The target is a GIY-YIG nuclease family protein from Eubacteriales. Its site is largely helical, formed by a stretch near the N-terminus and another toward the middle of the chain, with a few adjoining loop residues.

Target sequence: MDKEKKKALRAQYDQRKPDMGIVCWQNGEKMWIAVSKDAKSDYNSSLFQLQLGIWPNREMQKAFTDNPDSFQWSLLKKLDYKERDEEHSDDLEFLYMMCMDEYPDAQQMRPGKR

Starting minibinder, 68 residues: ESEVTEEEIEELLELWEEFGYYFGGIEYELTREKVEGLPAETVRNGIDWFTYDVYPAELIAEEEEEEN

Predicted complex (target, then binder):
């Protein structure tokens, strides 16, 4: 990849203002939630891995493989932030705990990680 | 376009060879046969994700290391 294309890709990436917050894959009554700094990116990543059969959450992968059409994506809570490159981890962790309080049956989307 | 092209299949396989380790675990290898069986939208979303999200994030990480 040449220098001009790398510079263009970097500039496009820097100009993005992604949605941050708590994202959810839902299969009927089952919910898996995660912290996300880029909801669209995490949607594409998780859906791609689920469709490949390689998503690390084995229960979630089995549920998806059994009935992929039942899976619905949502942004449960959106973080309203000013600058993308500031530290958001504490605010996102707080929103995650709020979601777990509101949806006590929700499970962690990523194994060992919020 | 509803059908994945040969060029898109090859592009995804190339990106997976470079970046797939981070996502498929140590033992998974994405094959051409597997990619040919994927929906075209999945292939295109994967290409876009690697190209516009994963790769720029790696460039940023490299720049930060060079500044140290």

Every structure and outcome here is a prediction, and none comes from a binding measurement. Each variant makes one replacement in the parent, the best binder so far.

Problem. Binder D48, in helix 3, has no steady target contact. What does D48E do?

Solution. The replacement is predicted to be harmless, with about the same standing as the parent, which stays. The longer glutamate reaches target K40 to form a salt bridge, but this brings no evident benefit.

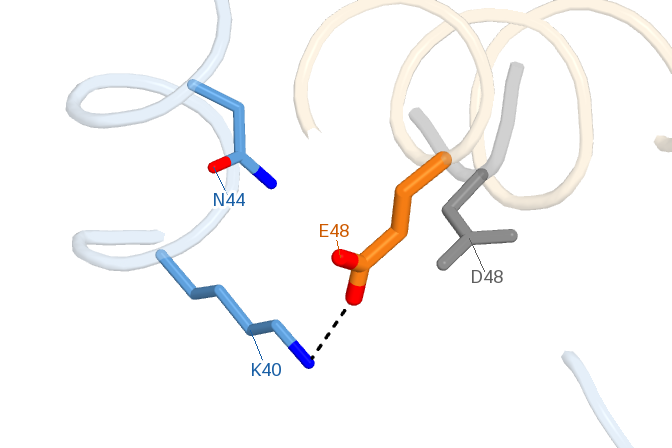
D48E beside target K40 and N44, with the old side chain gray, the new one orange and target residues blue. Here and below, any dashes link polar atoms that lie close in one sampled model; a bond that most other predictions lack is treated as absent in the text.

Problem. How does G46A, also in helix 3, fare?

Solution. It is predicted to be helpful, and this variant becomes the parent. Glycine only grazes target F48, whereas alanine rests against it. The added methyl probably improves the hydrophobic fit and may also steady the helix.

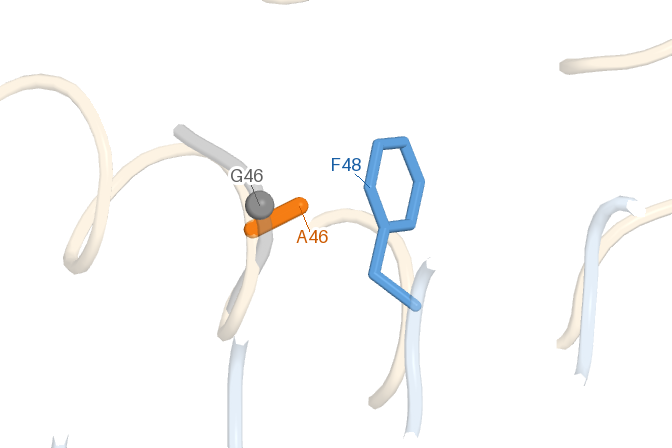
G46A with target F48.

Problem. What follows from Y28I, in a binder loop?

Solution. The predicted effect is harmful, so the parent stays. Tyrosine lies against target L52 and I54, while isoleucine keeps only I54. Binder K34 also loses target L52, suggesting that poorer coverage of this leucine is the cost.

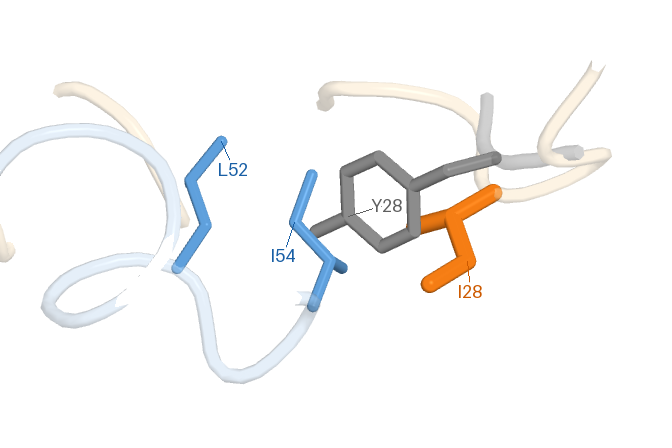
Y28I with target L52 and I54.

Problem. D53E lengthens an acidic side chain in helix 3. What is its effect?

Solution. D53E is predicted to be harmful and is dropped. Either acid forms a salt bridge with target R16 while sitting near the like charge of target D38, and glutamate also touches target S41. These contacts do not explain the decline.

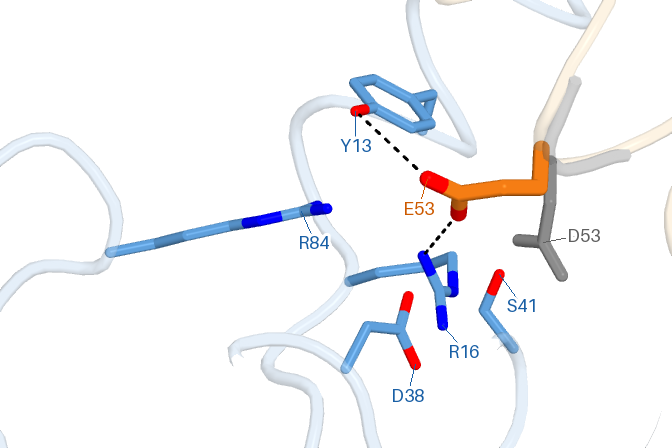
D53E with target Y13, R16, D38, S41 and R84.

Problem. L30F puts an aromatic ring in a binder loop. How does the variant compare?

Solution. The change is predicted to be harmful, and leucine stays. Phenylalanine keeps the contact with target L52 and adds target F48, but binder K34 loses its own contact with L52. The ring may disturb its neighbors' packing.

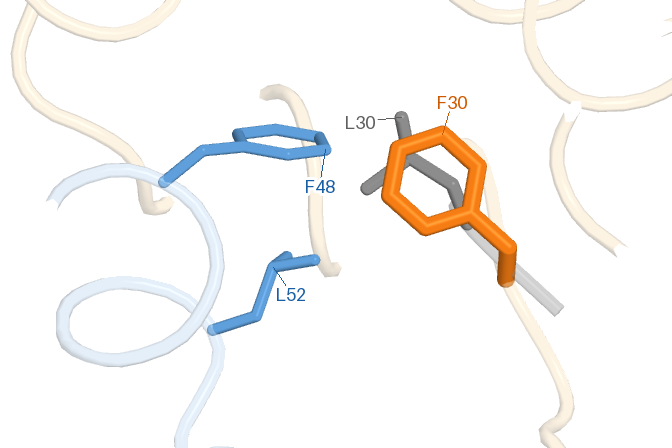
L30F with target F48 and L52.

Problem. What happens when D53N removes a charge from helix 3?

Solution. The prediction is a harmless change with no real gain, so the parent stands. Asparagine gives up the salt bridge to target R16 but turns the repulsion from target D38 into a hydrogen bond. The effects plausibly cancel.

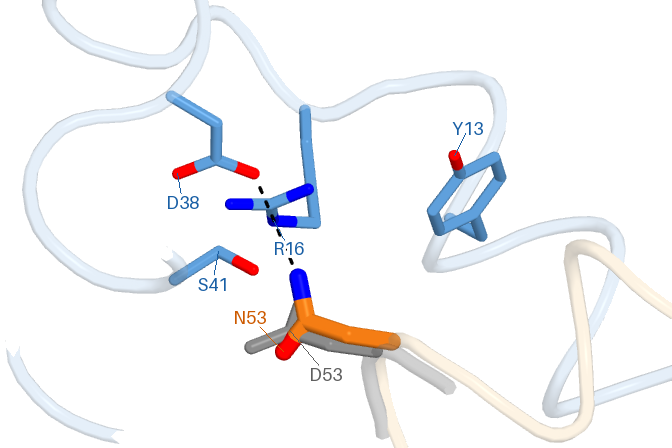
D53N with target Y13, R16, D38 and S41.

Problem. N45G removes a side chain from helix 3. What results?

Solution. This is predicted to be very helpful, giving a new parent. Asparagine hardly meets target N44, whereas glycine hydrogen-bonds to it through the backbone. Binder L38, P39 and E41 gain contacts with target F48, Q51 and Y43, respectively. Having no side chain probably lets the helix settle closer, outweighing losses such as binder D53's salt bridge to target R16.

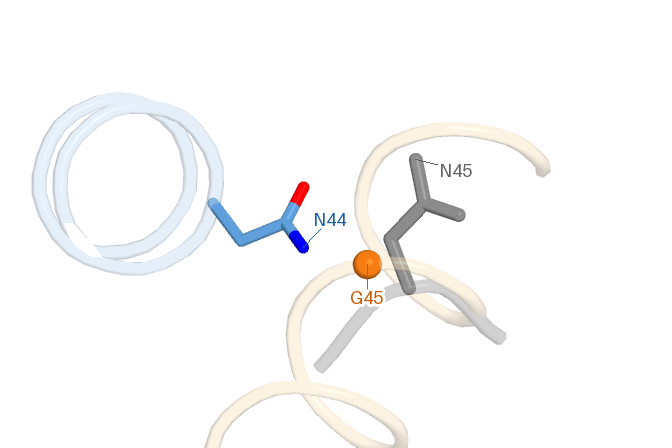
N45G with target N44.

Problem. How does the binder respond to W49S, in helix 3?

Solution. W49S is predicted to be harmful and is set aside. Tryptophan lies across target S45 and F48, while serine instead hydrogen-bonds to target S41. Binder W16 and K34 also lose target L52. The new polar bonding apparently cannot replace the broad ring's packing.

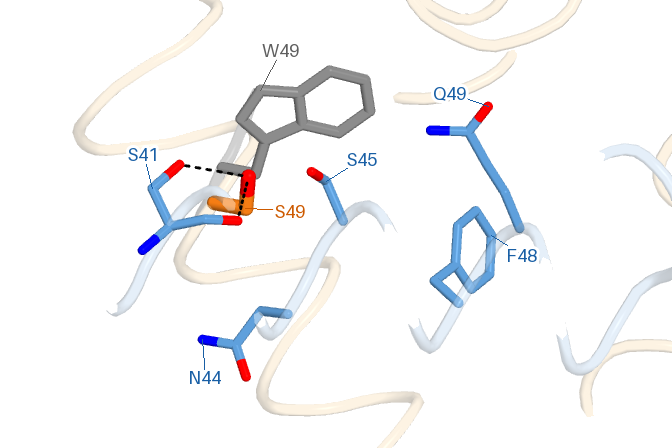
W49S with target S41, N44, S45, F48 and Q49.

Problem. E63D shortens an acidic side chain late in helix 3. Does it matter?

Solution. It is predicted to be harmful, so glutamate remains. Both acids form a salt bridge with target R10, and aspartate also presses against that arginine. The contacts leave the loss unexplained.

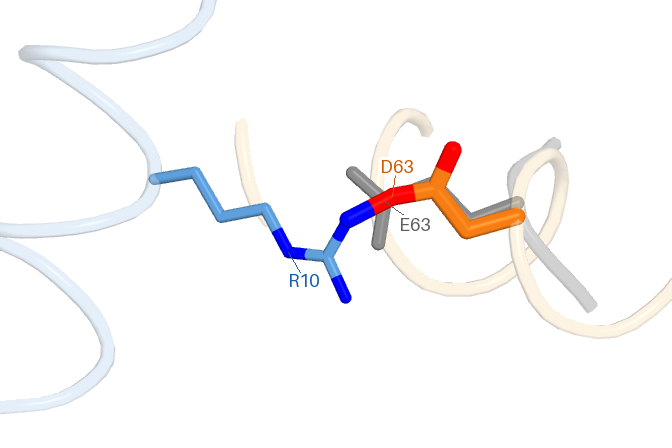
E63D with target R10.

Problem. What does W49D, placing an acid in helix 3, do?

Solution. The predicted effect is very harmful, and tryptophan is retained. Aspartate trades the packing against target S45 and F48 for contact and a hydrogen bond with target S41. Like serine, it lacks the large nonpolar face, and a charge beside a hydrophobic patch may add a further penalty.

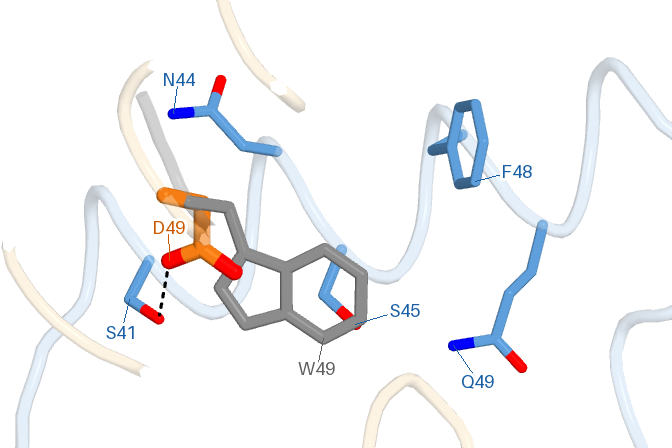
W49D with target S41, N44, S45, F48 and Q49.

Problem. Y52W exchanges aromatic residues in helix 3. How does it fare?

Solution. The exchange is predicted to be helpful and is carried forward. Tyrosine touches target L9 and Q12, whereas tryptophan spans target Q12, Y13 and R16. Its larger ring likely suits the aromatic and long polar side chains there. Binder E62 also gains a salt bridge with target K6.

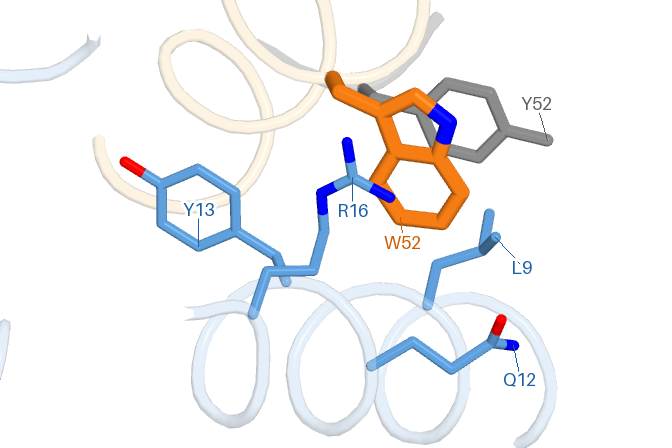
Y52W with target L9, Q12, Y13 and R16.

Problem. What is the effect of L38A, in the loop before helix 3?

Solution. L38A is predicted to be very harmful, leaving the parent in place. Leucine nestles against target F48 and L52, but alanine only brushes L52. The binder shifts on the target, and its L12, Y28 and K34 lose contacts with the same patch, suggesting that leucine helps anchor the arrangement.

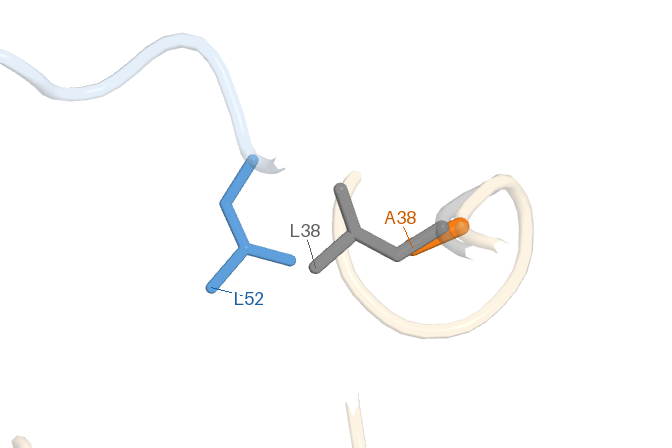
L38A with target L52, the old binder overlaid on the new pose.

Problem. How does I60A, toward the end of helix 3, compare with the parent?

Solution. It is predicted to be very harmful and is not kept. Isoleucine leans on target R10, which alanine scarcely reaches. Arginine has a nonpolar stem beneath its charged tip, and covering that stem probably matters here.

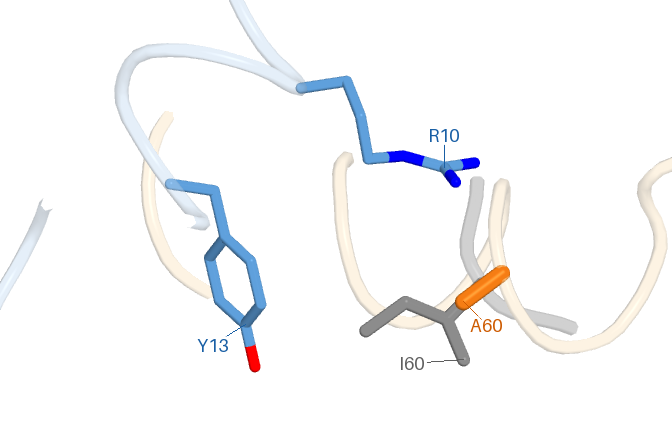
I60A with target R10 and Y13.

Problem. G45S adds a small polar side chain to helix 3. What follows?

Solution. Serine is predicted to be very harmful, so glycine stays. The backbone hydrogen bond to target N44 disappears, and serine finds no steady partner. Binder L38 loses target F48, and binder E41 loses its hydrogen bond to target Y43. Together with the asparagine result, this suggests there is little room for a side chain.

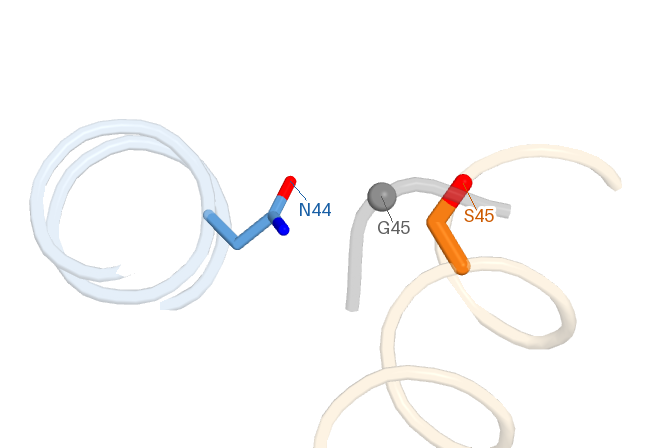
G45S with target N44.

Problem. What happens when E63R reverses a charge in helix 3?

Solution. The reversal is predicted to be very harmful and is discarded. The salt bridge to target R10 gives way to neighboring positive charges, which likely repel.

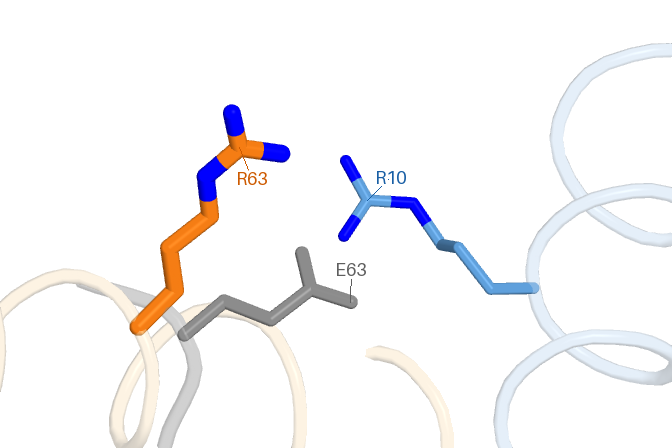
E63R with target R10.

Problem. How does W52F, another aromatic exchange in helix 3, turn out?

Solution. Its predicted effect is harmful, and the parent stays. Phenylalanine touches target L9 and Q12, as tyrosine does, giving up tryptophan's contacts with target Y13 and R16. Binder E62 also loses its salt bridge to target K6. Ring size seems to matter beyond aromatic character alone.

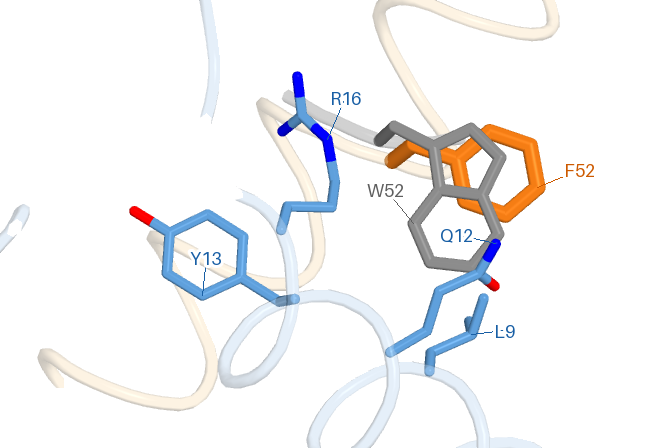
W52F with target L9, Q12, Y13 and R16.

The best design overall carries N45G, G46A and Y52W. It is predicted to be far better than the start, with a confidently modelled interface.

Final sequence: ESEVTEEEIEELLELWEEFGYYFGGIEYELTREKVEGLPAETVRGAIDWFTWDVYPAELIAEEEEEEN

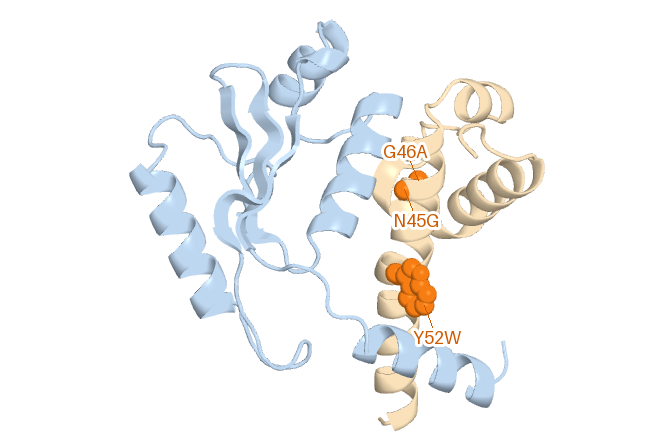
The final complex, with the target pale blue, the binder pale orange and side chains that differ from the start as orange spheres.

The predictions favor a binder that surrounds target F48, L52 and I54 with nonpolar surface. Binder Y28, L38 and W49 supply bulk, and A46 adds a small, close contact. Smaller replacements at binder positions 28, 38 and 49 fare worse, even with the new hydrogen bonds at 49. Yet bigger is not always better, since leucine is preferred to phenylalanine at binder position 30.

Along binder helix 3, the predictions favor glycine at 45 against target N44, tryptophan at 52 across target Q12, Y13 and R16, and isoleucine at 60 with glutamate at 63 to meet target R10. Binder position 48 accepts either acid, and 53 accepts aspartate or asparagine. The choices they disfavor on this helix are a side chain at 45, a small polar or acidic residue at 49, a smaller ring at 52, glutamate at 53, alanine at 60, and a shorter acid or especially a positive charge at 63.